Variants of a nanobody against the bacterial ribonuclease VapC

The starting design is a nanobody (VHH) that sets all three of its CDR loops against helices and a short connecting loop of the bacterial ribonuclease VapC.

Target sequence: MNVVDSSAWLEYFADGPNAGDFAEAIQDADNLVVPSITLFEVFKRIRVQRDSEIALRAVSQMRRGTVVDLDADLAIAAADLSADLRLALADSVILATAQAHDATVWTQDSDFEGLEKVEYRVHRA

Starting design: QLQLQESGPGLVKPSETLSLTCTVSGGSVSDRYYSWGWIRQPPGKGLEWIGHIILFGFTFYNPSLENRVTISVDTSKNQFSLKLSSVTAADTAVYYCARSPLGRGRDVDAAVRGQGTLVTVSS

Modelled complex:
């Protein structure tokens, strides 16, 4: 099971240097878990940088995975992670979602570096 | 074995549209781990990335050309194409179609190129 955070999605959709590293997790739809907050972050970023049509296309590809909403139990688990690890709201929800599904997190956000079950890639310009 | 073959007119008049097709064999343009693109080499100059396309129709173009370039894919024919509008003599070059790993489409040295086709822009 894999969770891809917004930084890795955005790298993939920009065809950036790390896109190939994330492609296996992204394209394995049967094993892809998508925290719904990543839909918000990816859609907003692409809509602002490009346009709404491209943003809808990106979200359509993301929705090939299993979308997981933030429910009450998950919110409490994310809050514990945020407090313990000093993670921002979105990162803690993503990590909590991954833990609930025994999933590996794929990211280029250094806030995840060194955490258990995280495939971190250094952002390259 | 992957083979990339460029086809199209070798002579194009100024202000017209340069149109090339790449036929892919030994691989698929729908392969999710590759990008498909165009590179050119003007006489006496280095390789220049024109643009590339990845799965789901996301296109990427050289900023110096982006108003004039269209790249598209025809999956039923296992082909992809280049259209470069409003050409001038500066667009005379050897044109290569290319396959690149995802994330490396802008890097001309990472590409597997076809044999290339000379396109001359002349009256």
């Amino acid at each position: 099971m894999n969770v891809v955070d917004s930084s890795a999605w955005l790298e993939y959709f920009a065809d950036g240097p790390n896109a190939g590293d994330f492609a296996e997790a992204i394209q394995d739809a049967d094993n892809l878990v998508v925290p719904s907050i990543t839909l918000f972050e990816v859609f907003k970023r692409i809509r602002v940088q490009r346009d709404s049509e491209i943003a809808l296309r990106a979200v359509s590809q993301m929705r090939r995975g299993t979308v997981v909403d933030l429910d009450a139990d998950l919110a409490i688990a994310a809050a514990d992670l945020s407090a313990d690890l000093r993670l921002a709201l979105a990162d803690s929800v993503i990590l909590a979602t991954a833990q609930a599904h025994d999933a590996t997190v794929w990211t280029q956000d250094s806030d995840f570096e060194g955490l258990e079950k995280v495939e971190y890639r250094v952002h390259r310009a | 074995q992957l083979q990339l073959q460029e086809s199209g007119p070798g002579l194009v008049k100024p202000s017209e549209t340069l149109s090339l097709t790449c036929t892919v064999s030994g691989g698929s343009v729908s392969d999710r781990y590759y990008s498909w693109g165009w590179i050119r080499q003007p006489p006496g100059k280095g390789l220049e990335w024109i643009g590339h396309i990845i799965l789901f129709g996301f296109t990427f173009y050289n900023p110096s050309l982006e108003n004039r370039v269209t790249i598209s894919v025809d999956t039923s024919k296992n082909q992809f194409s280049l259209k470069l509008s409003s050409v001038t003599a500066a667009d005379t070059a050897v044109y290569y179609c290319a396959r690149s790993p995802l994330g490396r489409g802008r890097d001309v040295d990472a590409a597997v190129r076809g044999q290339g086709t000379l396109v001359t822009v002349s009256s």

Numbering is sequential along each chain. In the binder's CDR1, R32 hydrogen-bonds to target Q27 and Y33 rests against target E24. In CDR2, F56 lies against target Q61 and R64, the G57 backbone bonds to target R57, and F58 sits among target F13, I54, R57 and A58. Binder H52 and F60, with G103 and R106 from CDR3, gather around D15 in the target loop.

Structures and outcomes alike are computed, not measured, with each effect judged by comparing predicted interfaces. Every candidate is made from, and compared with, the best design so far, called the incumbent.

1. What follows from R to T at position 32, Y to I at position 33 and F to V at position 58? The combination is predicted to be strongly deleterious, and the binder cannot be placed reliably. Valine probably fills less of the space F58 occupies between target F13 and I54, although the CDR1 mutations may share the blame.

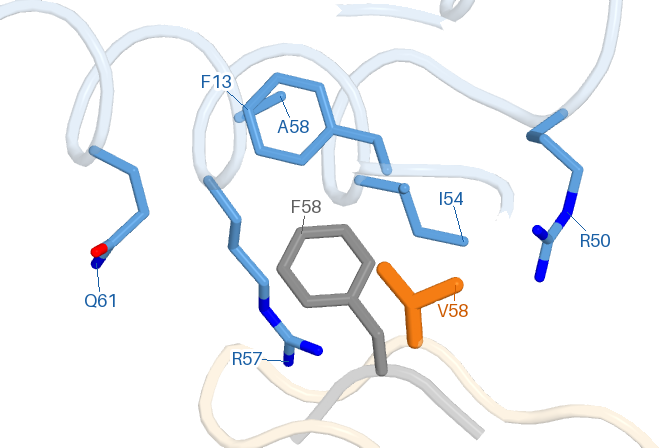
F to V at position 58 near target F13, I54, R57 and A58, with the old side chain gray, the new one orange and target residues blue. The close-ups each come from a single predicted structure, whose polar contacts are dashed; only those that persist from model to model count as bonds in the text.

2. How do F to N at position 60 and G to Y at position 103 fare? They are predicted to weaken binding greatly, leaving no dependable complex. Asparagine lacks the ring that covers target A14 and D15, and tyrosine may crowd the spot where the G103 backbone bonds to that aspartate.

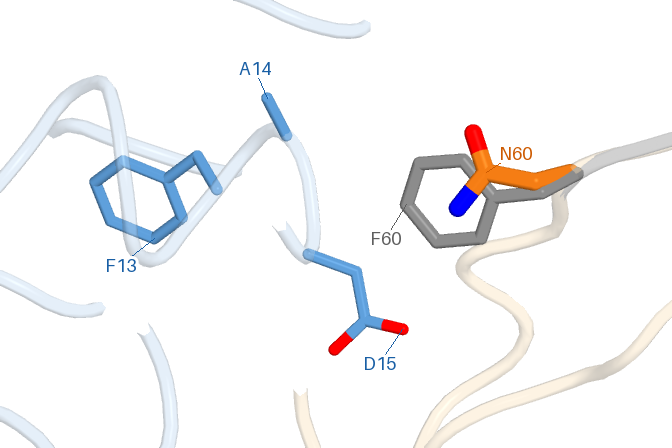
F to N at position 60, overlaid on the earlier pose, with target F13, A14 and D15.

3. What about R to S at position 32, Y to L at position 33 and R to Y at position 106? This candidate is predicted to be deleterious. Its placement is uncertain, but replacing the arginines plausibly costs the hydrogen bonds they donate to the target backbone at Q27, A14 and D15.

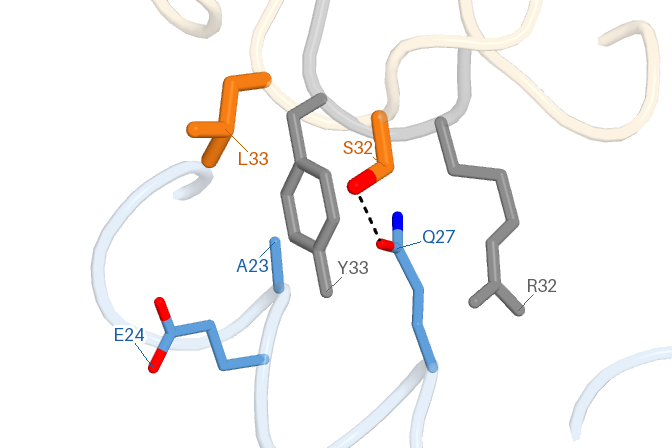
R to S at position 32 and Y to L at position 33, with target A23, E24 and Q27.

4. What is the effect of R to W at position 32, I to V at position 54 and G to T at position 103? Predicted binding is much weaker, with no trustworthy arrangement. Binder I54 only grazes target Y12 and D15, so likelier causes are lost bonding to target Q27 or a branched threonine disturbing the backbone beside target D15.

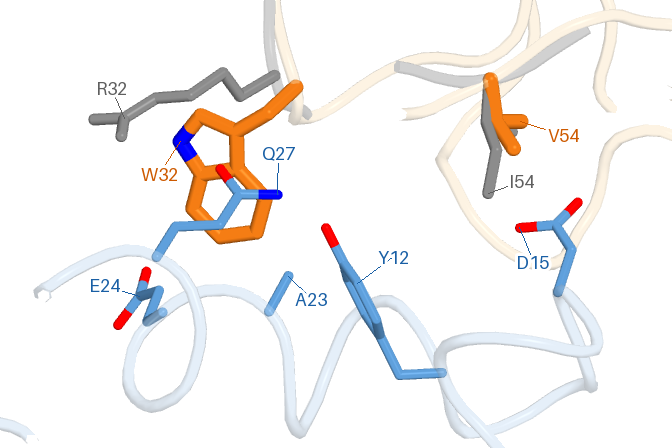
R to W at position 32 and I to V at position 54, overlaid on the earlier pose, with target Y12, D15 and Q27.

5. How does the design respond to R to L at position 32 and G to A at position 103? The pair is predicted to be highly deleterious, and its contacts are unresolved. Even a methyl group may be too much where glycine approaches target D15, though leucine also lacks arginine's means of bonding to target Q27.

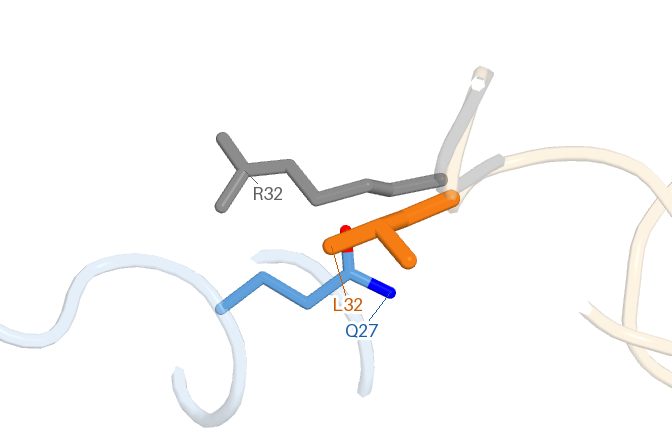
R to L at position 32, overlaid on the earlier pose, with target Q27.

6. What comes of R to H at position 32, Y to N at position 33 and L to H at position 102? A large loss of binding is predicted, without a settled pose. The ring against target E24 disappears, and a polar group replaces the leucine that skims target Y12, G20 and A23, so lost nonpolar surface may be responsible.

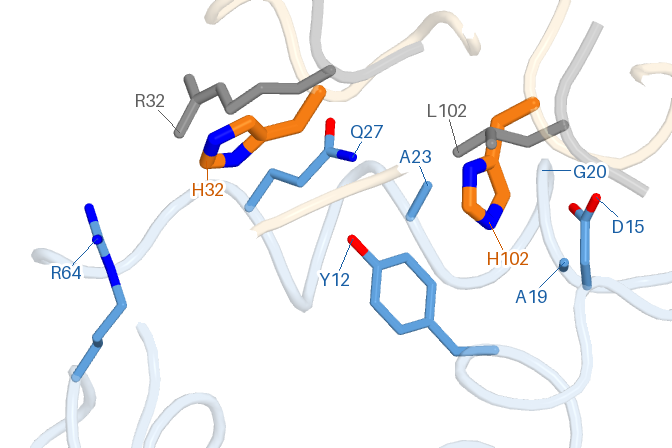
L to H at position 102 and R to H at position 32, with target Y12, G20, A23 and Q27.

7. Where do Y to F at position 33 and F to I at position 56 lead? They are predicted to be beneficial, and this candidate becomes the incumbent. Binder F33 keeps the contact with target E24 and adds A23, whose methyl group suits a nonpolar ring. Binder I56 stays against target Q61 while exchanging R64 for F13. Either new hydrophobic contact could explain the gain.

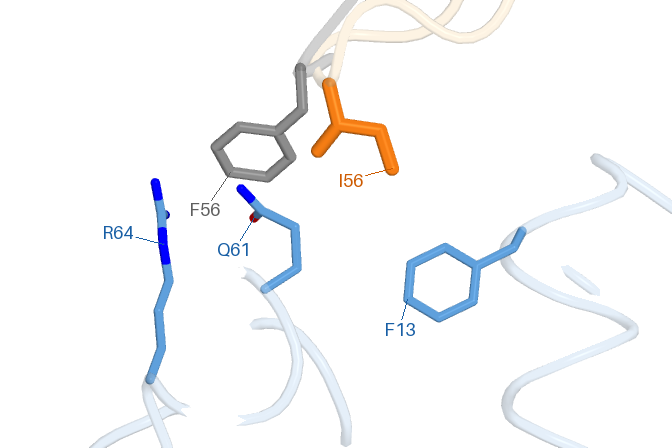
F to I at position 56, with target F13, Q61 and R64.

8. What happens with F to K at position 33, I to H at position 54 and R to H at position 106? Binding is predicted to weaken sharply, and no reliable pose emerges. Lysine may suit target A23 less than a ring does, while the histidines could disturb both the packing of binder I54 against target D15 and the bonds R106 makes there.

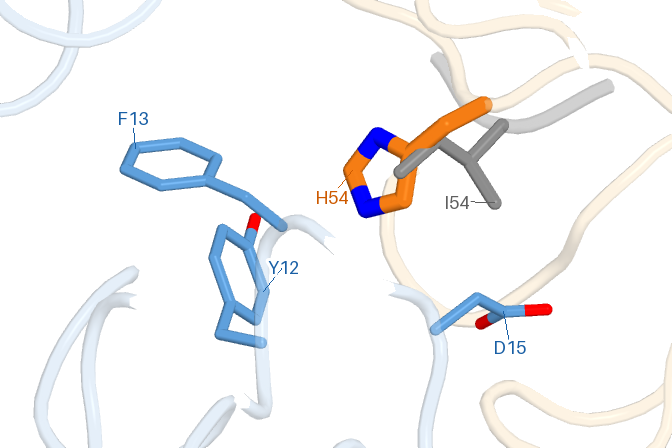
I to H at position 54, with target Y12, F13 and D15.

9. How do F to Y at position 33, F to H at position 60 and V to L at position 108 compare with the incumbent? They are predicted to be severely deleterious, leaving the geometry in doubt. Binder V108 has no lasting target contact and the starting design accommodates Y33, so suspicion falls on the smaller, more polar ring facing target A14 and D15.

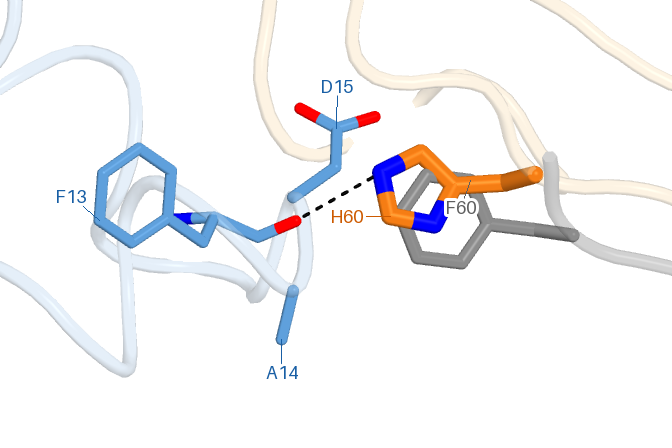
F to H at position 60, with target F13, A14 and D15.

10. What results from R to G at position 32, L to K at position 55 and I to F at position 56? The set is predicted to strengthen binding and is carried forward. Binder G32 keeps the backbone bond to target Q27 while removing a positive charge near target R64, which may relieve repulsion. Binder K55 brushes target Q27, where leucine had no steady contact, and F56 returns from target F13 to R64, keeping Q61. Elsewhere, binder L102 settles against target Y12, A19 and G20.

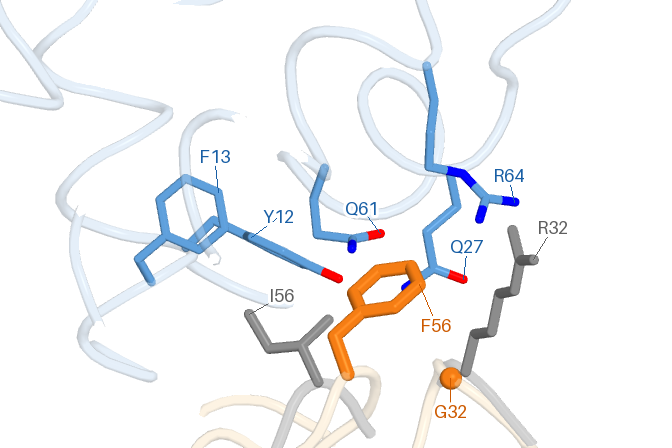
I to F at position 56 and R to G at position 32, with target F13, Q27, Q61 and R64.

11. What do F to Y at position 60 and R to P at position 106 do? Together they are predicted to weaken binding greatly. Binder Y60 still covers target A14 and D15 and adds a hydrogen bond to the target F13 backbone. Proline, however, loses arginine's bonds to the target backbone at A14 and D15, making it the likelier cause.

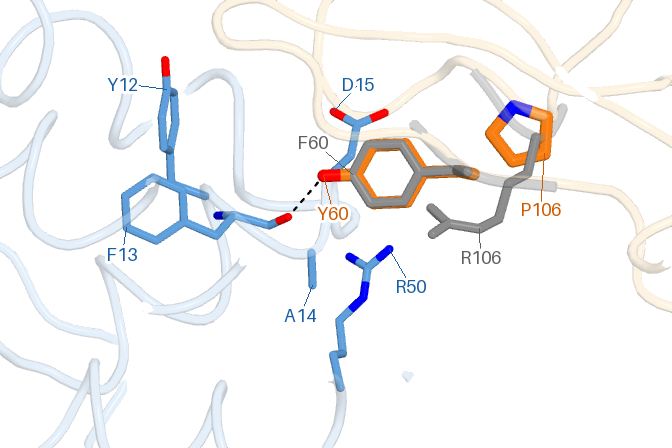
F to Y at position 60 and R to P at position 106, with target F13, A14 and D15.

12. What is expected of G to N at position 32, F to N at position 33 and T to Y at position 59? The predicted effect is deleterious. Backbone bonds from positions 32 and 59 to target Q27 and R50 survive, and Y59 gains contact with target I54. But N33 gives up target A23 and E24, merely grazing Q27, and binder L102 loses its packing. These losses apparently outweigh the gain.

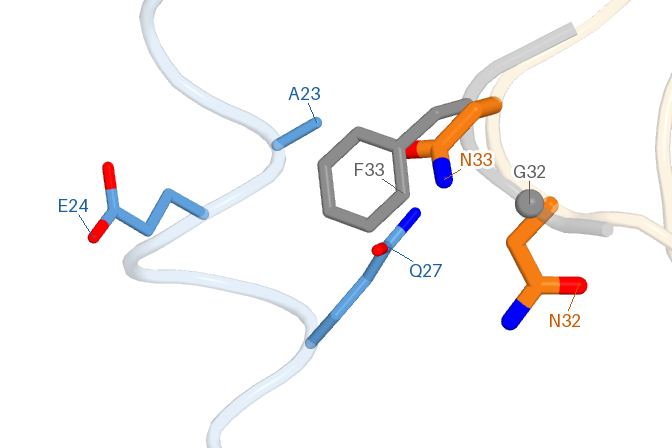
F to N at position 33 and G to N at position 32, with target A23, E24 and Q27.

13. How do F to Q at position 56 and F to D at position 58 turn out? Modelled binding falls steeply, and the binder has no clear placement. Both rings lying along the target helix from I54 to R64 are gone, and aspartate is probably costly to bury beside target F13 and A58, despite the nearby target R57.

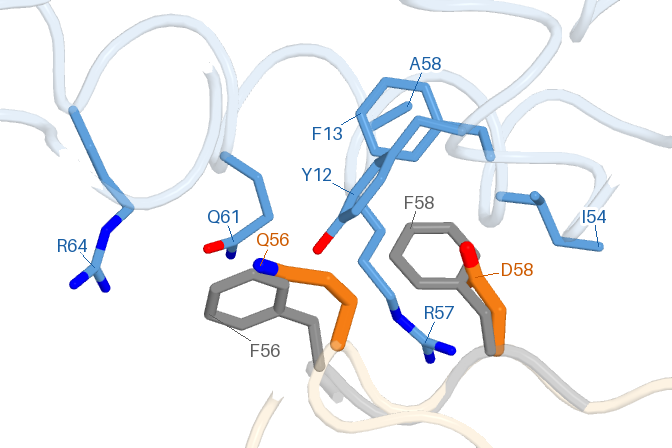
F to D at position 58 and F to Q at position 56, overlaid on the earlier pose, with target F13, I54, R57 and Q61.

14. What about F to A at position 58 with L to Q at position 102? This pair is predicted to be strongly deleterious, yielding no credible complex. Alanine would leave a gap beside target F13, and glutamine would bring a polar amide to target Y12, A19 and G20. Either might suffice.

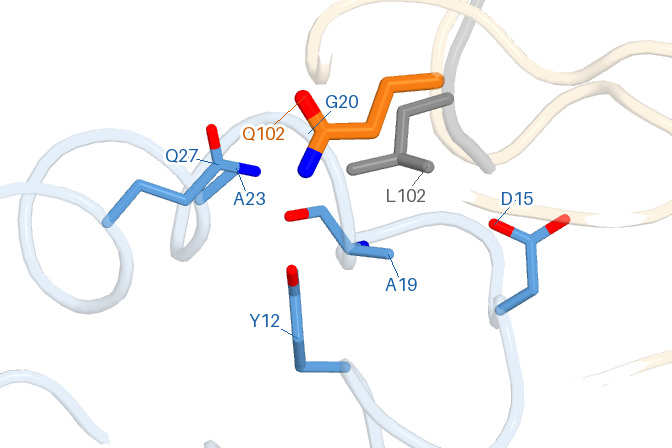
L to Q at position 102, overlaid on the earlier pose, with target Y12, A19 and G20.

15. What follows from G to S at position 32, T to A at position 59 and R to A at position 106? Much weaker binding is predicted, with the pose undetermined. Positions 32 and 59 bond through backbone atoms, which the new residues retain, so losing the arginine side chain at target A14 and D15 seems the best explanation.

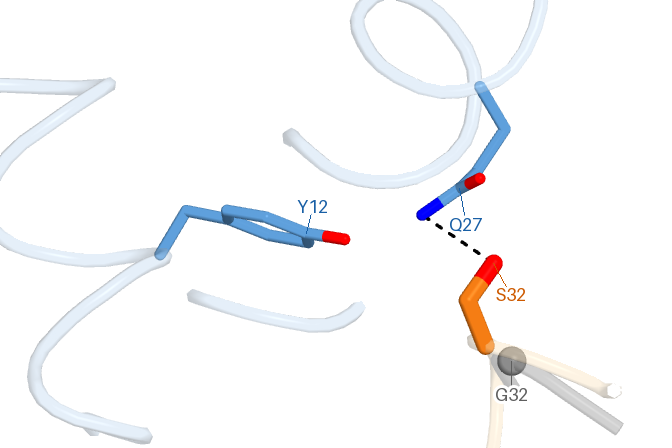
G to S at position 32, with target Y12 and Q27.

16. How do G to S at position 57 and L to H at position 102 fare? They are predicted to be very deleterious, and the new contacts cannot be assigned. Serine may strain the backbone that bonds to target R57, while histidine may fit poorly against target Y12 and A19.

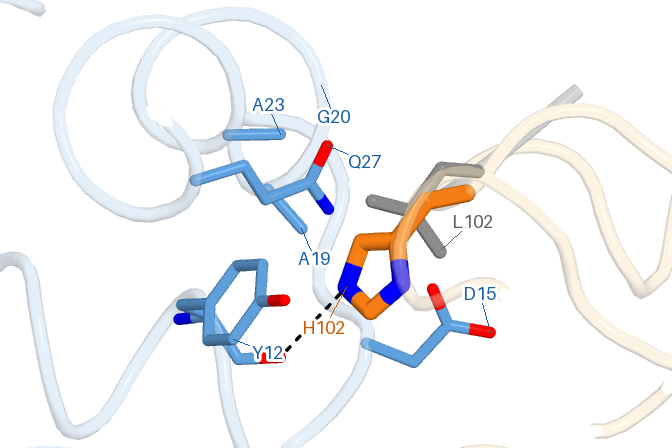
L to H at position 102, with target Y12, A19 and G20.

17. What comes of H to L at position 52, F to W at position 60 and L to I at position 102? The combination is predicted to be beneficial and becomes the incumbent. Binder L52 trades a hydrogen bond to target D15 for packing. Binder W60 leaves that aspartate but still covers target A14 and bonds to the F13 backbone, as an indole can and a phenyl ring cannot. Binder I102 keeps target Y12 and A19, though not G20. Elsewhere, binder F33 gains target Q27, binder I54 gains target F13, and the G32 bond shifts from target Q27 to Y12. No single mutation can be credited.

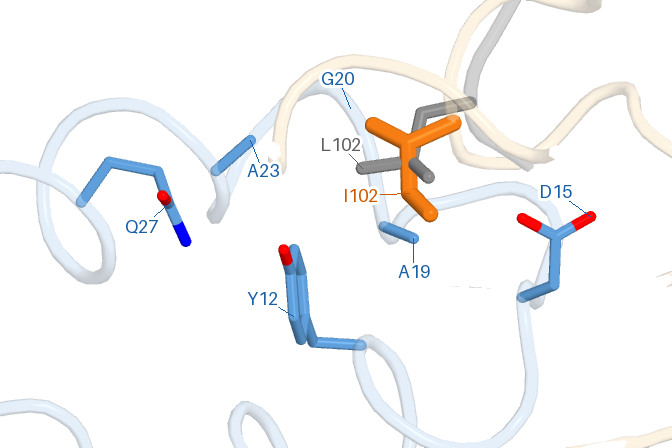
L to I at position 102, with target Y12, A19 and G20.

18. What happens with W to Y at position 60 and R to G at position 106? Binding is predicted to weaken greatly, with no convincing pose. Glycine cannot replace arginine's bonds to the target backbone or its salt bridge to target D15. Tyrosine reaches the target F13 backbone in candidate 11, so the missing arginine is the stronger suspect.

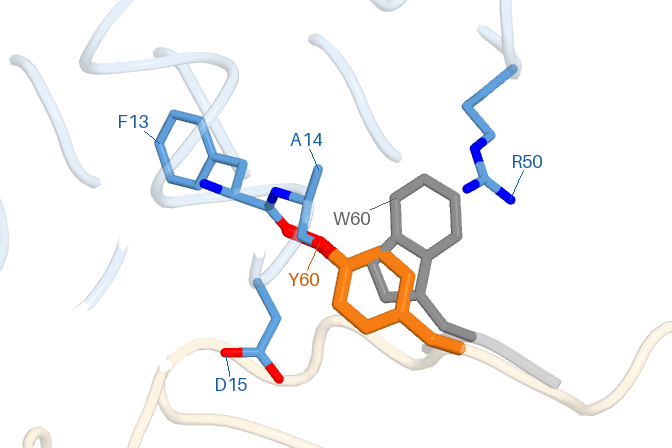
W to Y at position 60, with target F13, A14 and D15.

Candidate 17 is the best design overall, with a confidently modelled interface and far stronger predicted binding than the start. It carries forward G32, F33, L52, K55, W60 and I102.

Final design: QLQLQESGPGLVKPSETLSLTCTVSGGSVSDGFYSWGWIRQPPGKGLEWIGLIIKFGFTWYNPSLENRVTISVDTSKNQFSLKLSSVTAADTAVYYCARSPIGRGRDVDAAVRGQGTLVTVSS

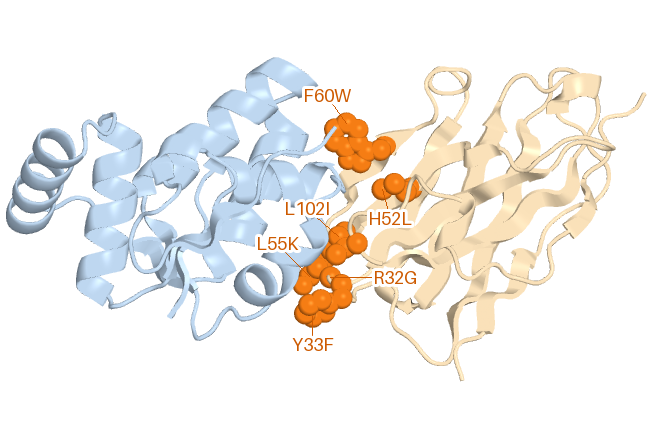
The whole final complex, with the target pale blue, the binder pale orange and side chains that differ from the start as orange spheres.

The predictions favor a binder that surrounds target D15 and covers the neighboring helices with nonpolar side chains, though each positional preference is inferred from combined mutations. Around the target loop, they favor arginine at binder position 106 for hydrogen bonds and charge pairing, glycine at 103 for a close backbone approach, and a large aromatic at 60. Along the helices, they favor phenylalanine at 58 and 33, leucine or isoleucine at 102, and phenylalanine or isoleucine at 56. Positions 32, 57 and 59 contribute through the backbone, with glycine suiting the first two. They argue against replacing R106, adding a side chain at 103, shrinking F58, or putting small polar or charged residues at the hydrophobic contacts.